The target is a protein from Actinomycetes containing a PTS EIIB type-2 domain, a kind of domain that passes phosphate to incoming sugars in bacteria.

Target sequence: MKHVAVVCGAGVATSSVIRKRIEAHYDVRKIDVNVTQATVMDLLSPQFSADAIVTTVTIPTSIGIPQLSGMPLLLGTDSRVTFEALDQLLGFTSRREDPQA

Starting design, an 86-residue minibinder: SSAFEALAALFRRLRGFPAEAFERFADLVREQGGDPREFARTMLEKLAEYERSERFRRVFSDIDDEEVVEFLLAMYDEFLAARRAQ

Predicted complex (target, then binder):
Amino acid sequence: MKHVAVVCGAGVATSSVIRKRIEAHYDVRKIDVNVTQATVMDLLSPQFSADAIVTTVTIPTSIGIPQLSGMPLLLGTDSRVTFEALDQLLGFTSRREDPQA
Amino acid sequence: SSAFEALAALFRRLRGFPAEAFERFADLVREQGGDPREFARTMLEKLAEYERSERFRRVFSDIDDEEVVEFLLAMYDEFLAARRAQ
């Protein structure tokens, strides 16, 4: 199961909006993705792991985990590009579990 | 005796972390009525666990001054939120 971490600093409500949109997107496609909310401090821990980070705060690329801006999902702008990029990071370009396949 | 000075020295030791950005962060905290020394004390505890971590070193190796300040402010905001939830 792939893991996406949502990071919005102190914005717990903001993180929840983004998390729920990601969950809904993959639920419709019948793809199991674990989506969690994490703090910036969590990212510094050597025990932290995720397959991708979706964030609204600045996170250095040097952390070694692929990341995407969560702003399109938060603002309700065209989210298509964001989910295409997220699929690539998670390896979902295969069509397993697509309900329309 | 200052956790702030110890934290500043730790970040300086990590190479590429500018002391000036850390001071700007502290100034911004004080401007909003906060005490950066309390945050620094909490950070030192976490960083003792992370000091030899490859991830921690990578996070701070290529970060520029504005990214450092933004990153520290985000952690400070989380620190404040955690304090209020107690």

The site centered on the target's helical residues Val40, Met41 and Leu44. Around them lay loops carrying Ala10, Pro46, Val57 and Pro60, and a short helix with Ser62 and Ile63.

All structures and binding outcomes here were predicted by a model, not measured. Each step made one or more swaps in the best binder so far, called the reference.

## Step 1: Glu45, Ala74 and Met75

The first step put arginine in place of Glu45 and leucine in place of both Ala74 and Met75. Glu45 had no steady contact, Ala74 grazed the target's Val40, and Met75 rested against its Val40, Met41 and Leu44.

The variant scored above the start and became the reference. Leu74 reached the target's Val40 and Val57, Leu75 kept Val40 and Met41, and Arg45 stayed clear. Added nonpolar contact at position 74 may have helped, though no swap was tested alone.

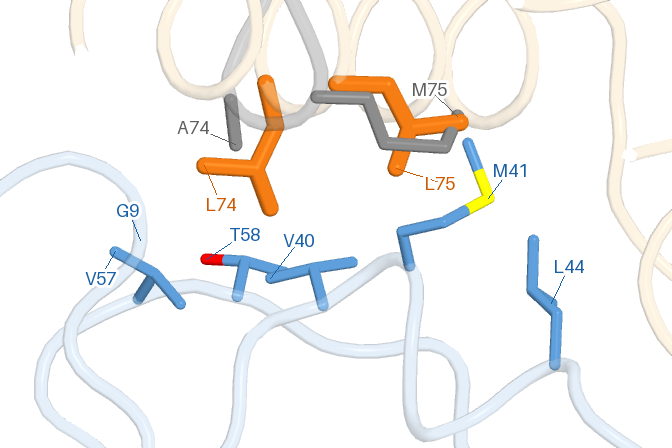
Leucines in place of Ala74 and Met75, with old side chains gray, new ones orange, and target residues, including Val40, Met41 and Val57, blue. Throughout, dashed lines are the polar contacts of just the one model drawn; the text goes by what most predictions agree on, which may be fewer bonds.

## Step 2: Tyr50

Arginine went in place of Tyr50, a loop residue lying across the target's Leu44, Ser45 and Pro46. This scored below the reference. Arg50 touched only Ser45, suggesting that the ring covered this patch better.

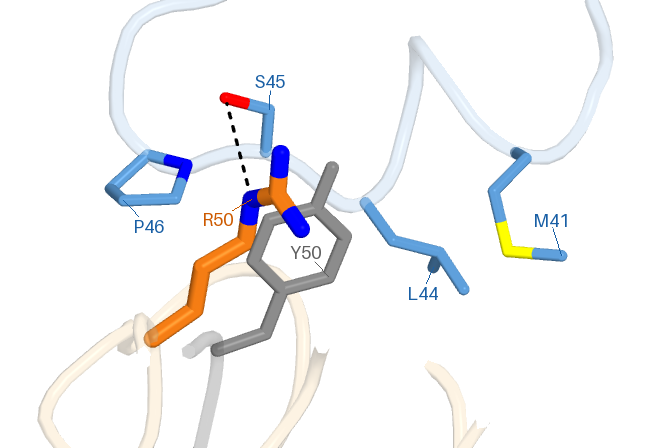
Arginine in place of Tyr50, near the target's Met41, Leu44, Ser45 and Pro46.

## Step 3: Phe71

Next came aspartate in place of Phe71, which nestled among the target's Val40, Leu44 and Pro60. The swap was predicted to destabilize the complex severely, and the binder could not be placed reliably. Burying a charge among these nonpolar residues was probably costly.

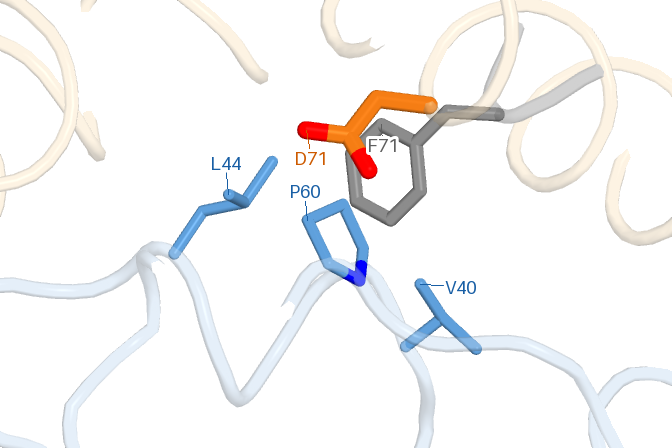
Aspartate in place of Phe71, overlaid on the reference pose by the target's Val40, Leu44 and Pro60.

## Step 4: Leu75

Glutamate was tried in place of Leu75, which touched the target's Val40 and Met41. The design scored far below the reference, with no trustworthy binding arrangement. Those greasy side chains likely offered a carboxylate nothing to replace its lost water.

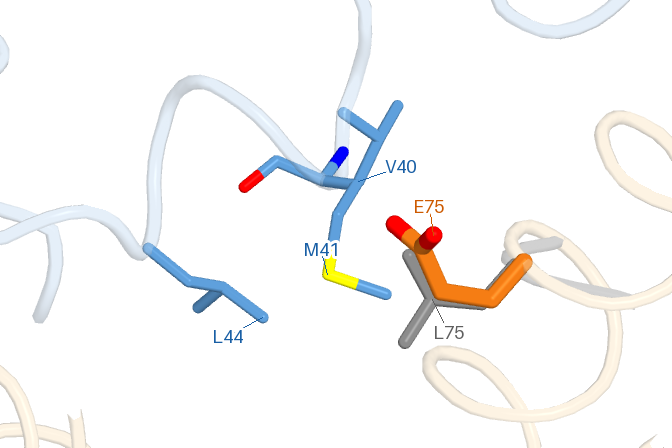
Glutamate in place of Leu75, overlaid on the reference pose by the target's Val40, Met41 and Leu44.

## Step 5: Asp62 and Val68

This step put glutamate in place of Asp62, which brushed the target's Ser62, and glycine in place of Val68, which had no lasting contact.

The pair was predicted to stabilize the complex, and both were kept. Glu62 settled against the target's Ser62, plausibly through its longer reach, but either swap could account for the gain.

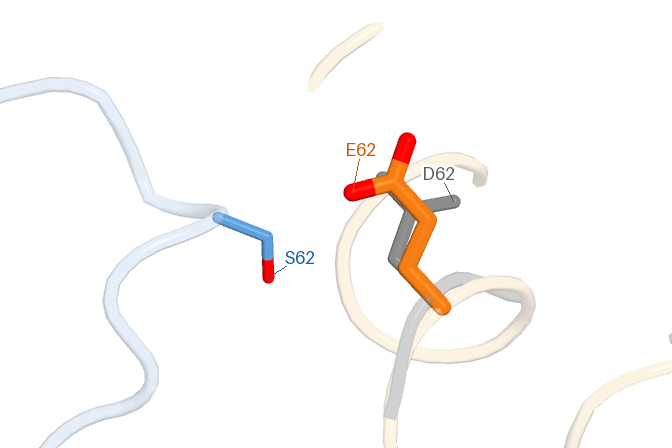
Glutamate in place of Asp62, beside the target's Ser62.

## Step 6: Thr42

Phenylalanine went in place of Thr42, a helix residue without steady target contact. Scoring above the reference, this design took over that role.

Phe42 made no steady contact either. Elsewhere, the binder's Tyr50 gained a hydrogen bond to the target's Met41 backbone, and its Val59 gained one to the target's Ser62, while its Arg55 lost two. The benefit may have been indirect.

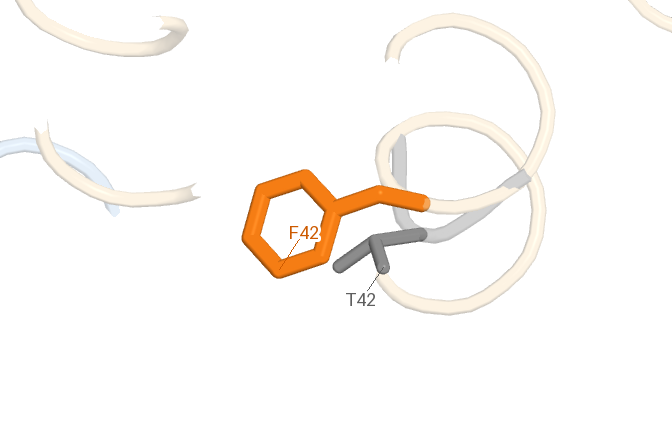
Phenylalanine in place of Thr42, with no target residue close enough to draw.

## Step 7: Leu14, Tyr50 and Ser61

Aspartate in place of Leu14 came with arginine in place of both Tyr50 and Ser61. Only Tyr50 had engaged the target, at Met41, Leu44, Ser45 and Pro46.

The trio scored far below the reference, and none of the new residues held a contact. Losing the ring or disturbing the binder's fold could have contributed.

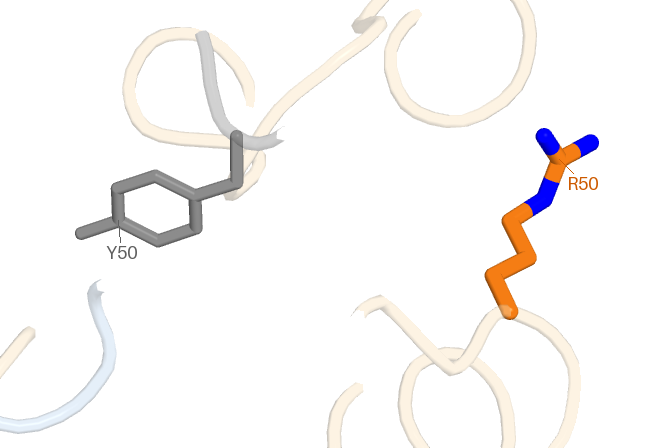
Arginine in place of Tyr50, with the old binder overlaid on the new pose.

## Step 8: Tyr50 and Leu72

Arginine in place of Tyr50, with that same patch beneath it, was paired with methionine in place of Leu72, which lay off the interface. Together they were predicted to destabilize the complex. Neither new side chain engaged the target, and their effects could not be separated.

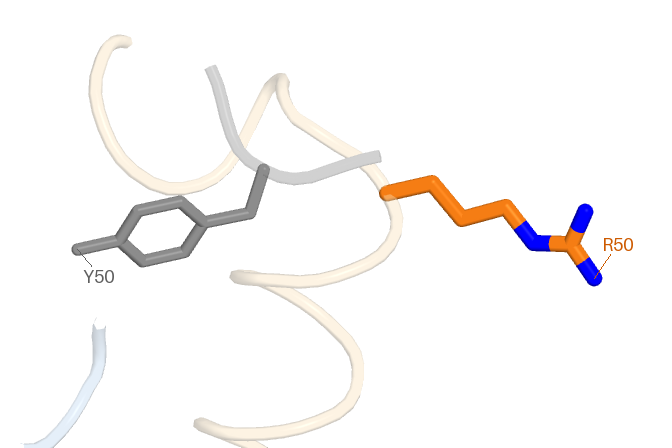
Arginine in place of Tyr50, with the reference binder superimposed on the variant's pose.

## Step 9: Ala40 and Tyr50

Here glycine in place of Ala40, a helix residue with no steady contact, joined arginine in place of Tyr50, the ring beside the target's Met41 and Pro46.

The result scored far below the reference. Arg50 kept none of the ring's contacts, and flexible glycine may have loosened its helix.

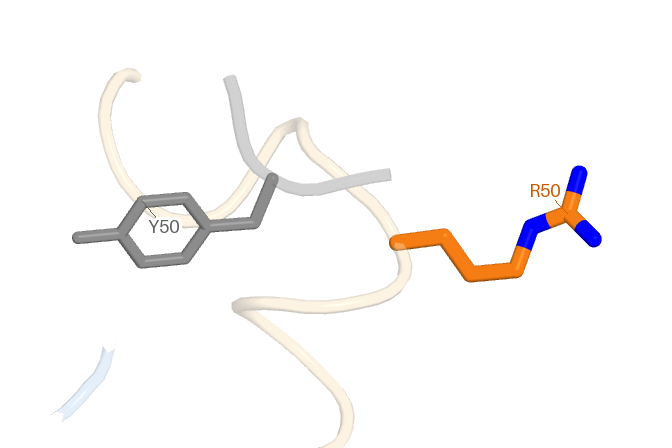
Arginine in place of Tyr50, with the earlier binder laid over the new pose.

## Step 10: Glu66, Phe71 and Leu72

The swaps were aspartate in place of Glu66, leucine in place of Phe71 and methionine in place of Leu72. Only Phe71 had touched the target, at Val40, Leu44 and Pro60.

This combination scored below the reference. Leu71 reached just Pro60, so it may have been too small for the space, although it was not tested alone.

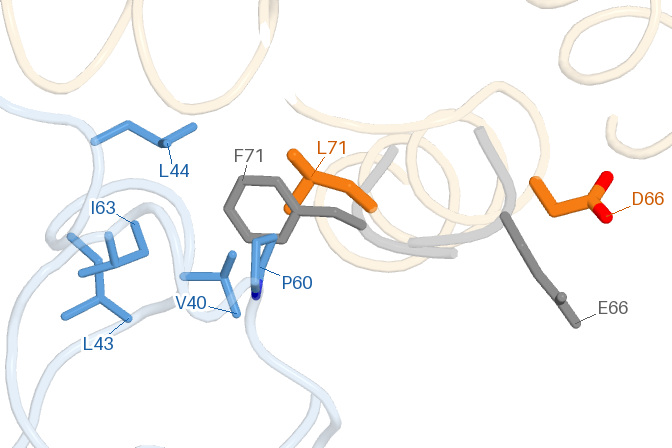
Leucine in place of Phe71 and aspartate in place of Glu66, with target residues including Val40, Leu44 and Pro60.

## Step 11: Tyr50

Arginine in place of Tyr50 was now tried alone on the current reference, where the tyrosine spanned the target's Met41, Leu44, Ser45 and Pro46. The two designs scored about level, and the reference stayed.

Arg50 lost those contacts, but the binder's Phe42 and Glu51 picked up the target's Met41 and Pro46, respectively. That may have compensated, unlike in step 2, before Phe42 existed. The same contacts appeared in step 9, however, so they guaranteed nothing.

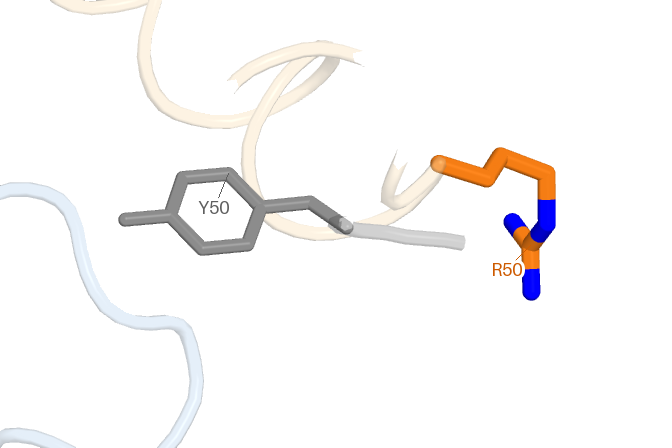
Arginine in place of Tyr50, with the old binder aligned to the new pose.

## Step 12: Ala40

Glycine alone went in place of Ala40, away from the interface. The swap was predicted to destabilize the complex. Gly40 made no contact, and the binder's Tyr50 lost its hydrogen bond to the target's Met41. A less stable helix would fit both this result and step 9.

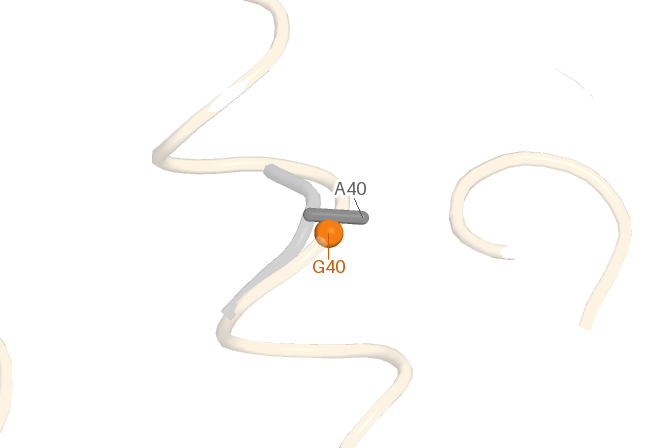
Glycine in place of Ala40, with no target residue near enough to show.

## Step 13: Glu66

Aspartate went in place of Glu66, which had no regular partner on the target. Predicted stability was essentially unchanged, and the swap was not kept. Asp66 also stayed clear, suggesting that step 10's loss came from position 71, 72 or both.

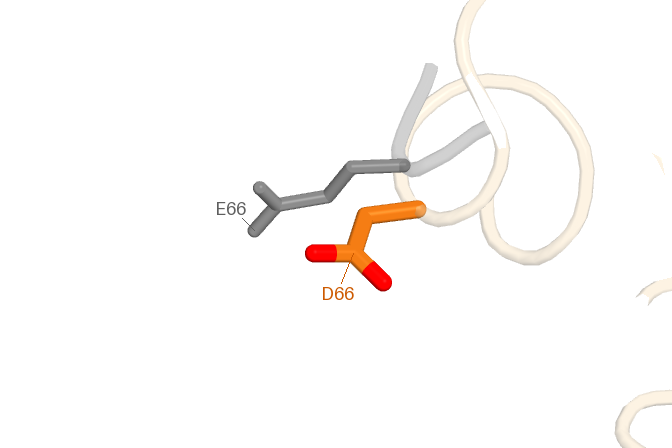
Aspartate in place of Glu66, with no target residue in drawing range.

## Step 14: Arg55 and Arg58

This step put isoleucine in place of Arg55 and tyrosine in place of Arg58. Arg55 had touched the target's Leu44 and hydrogen-bonded to its backbone at Leu43 and Ile63, while Arg58 bonded to that backbone at Ser62 and Ile63.

The variant scored far below the reference, and its placement was uncertain. Arginine can donate several hydrogen bonds to backbone carbonyls, a role these replacements probably could not fill.

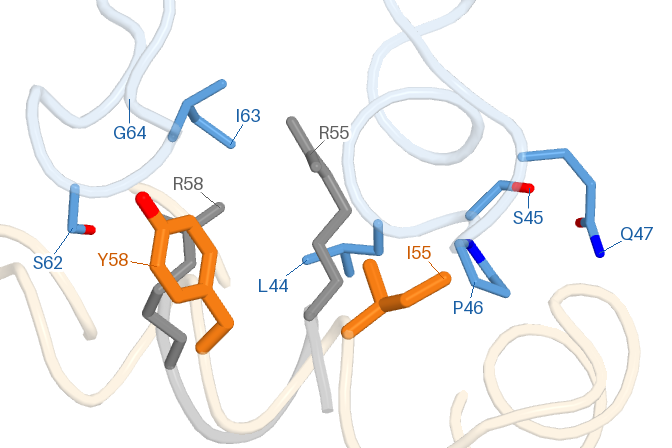
Isoleucine in place of Arg55 and tyrosine in place of Arg58, overlaid on the reference pose near the target's Leu44, Ser62 and Ile63.

## Step 15: Glu78

Leucine went in place of Glu78, which touched the target's Ala10, Thr39 and Val40 and hydrogen-bonded to its Val40 and Met41 backbone.

The swap was predicted to destabilize the complex greatly. Leu78 still met the target at Ala10, Thr39 and Met41, but both bonds vanished. The carboxylate had likely capped exposed backbone NH groups at the start of the target's helix, which leucine cannot do.

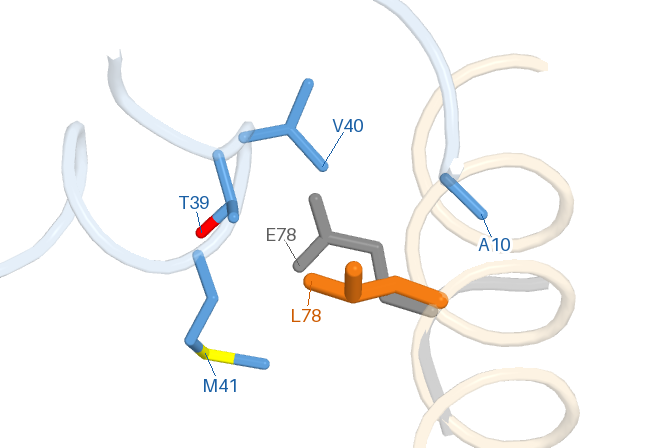
Leucine in place of Glu78, beside the target's Ala10, Thr39, Val40 and Met41.

## Step 16: Arg58 and Leu74

Tyrosine in place of Arg58 came with histidine in place of Leu74. The arginine had bonded to the target's Ser62 and Ile63, and the leucine had covered its Val40 and Val57.

The pair scored below the reference. Tyr58 only grazed Ser62, while His74 kept both valine contacts. Lost hydrogen bonds, a polar ring against the valines, or both could explain the drop.

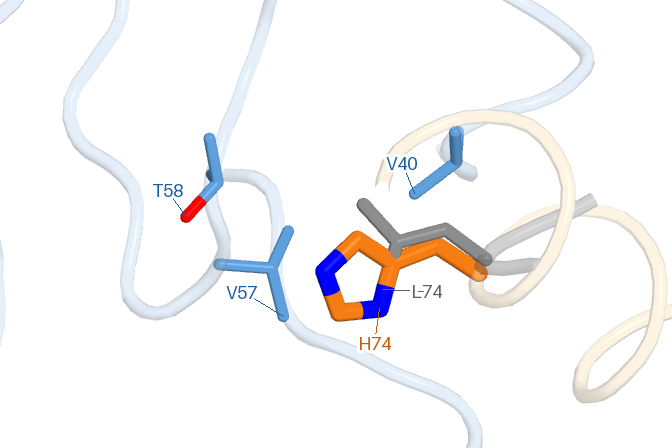
Histidine in place of Leu74, near the target's Val40, Val57 and Thr58.

## The final design

The best design came from step 6 and scored far above the start. It carried Phe42, Arg45, Glu62, Gly68, Leu74 and Leu75.

Final sequence: SSAFEALAALFRRLRGFPAEAFERFADLVREQGGDPREFARFMLRKLAEYERSERFRRVFSEIDDEEGVEFLLLLYDEFLAARRAQ

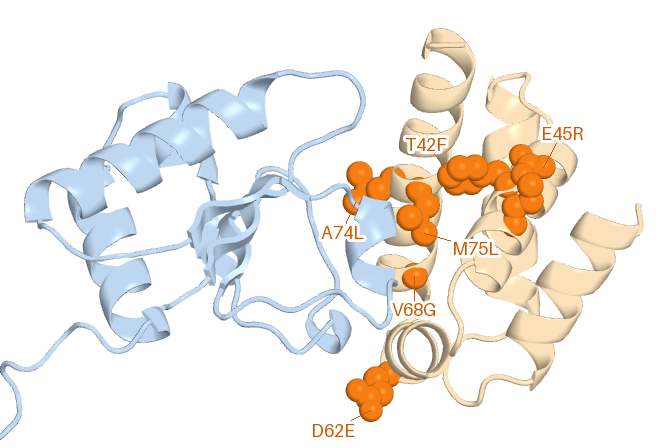
The final complex, with the target pale blue, the binder pale orange, and side chains changed from the start as orange spheres.

The predictions favored a nonpolar binder core over the target's Val40, Met41, Leu44, Val57 and Pro60, with a large ring at 71 and leucines at 74 and 75. Around it, they favored side chains that hydrogen-bond to the target's backbone: glutamate at 78 and the arginine pair at 55 and 58. Tyrosine was the safer choice at 50, though arginine matched it in one setting, and phenylalanine helped at 42 without steady contact.

The changes to avoid, by these predictions, were acidic residues at 71 or 75, a nonpolar residue at 78, loss of the arginine pair, and glycine in the helix at 40.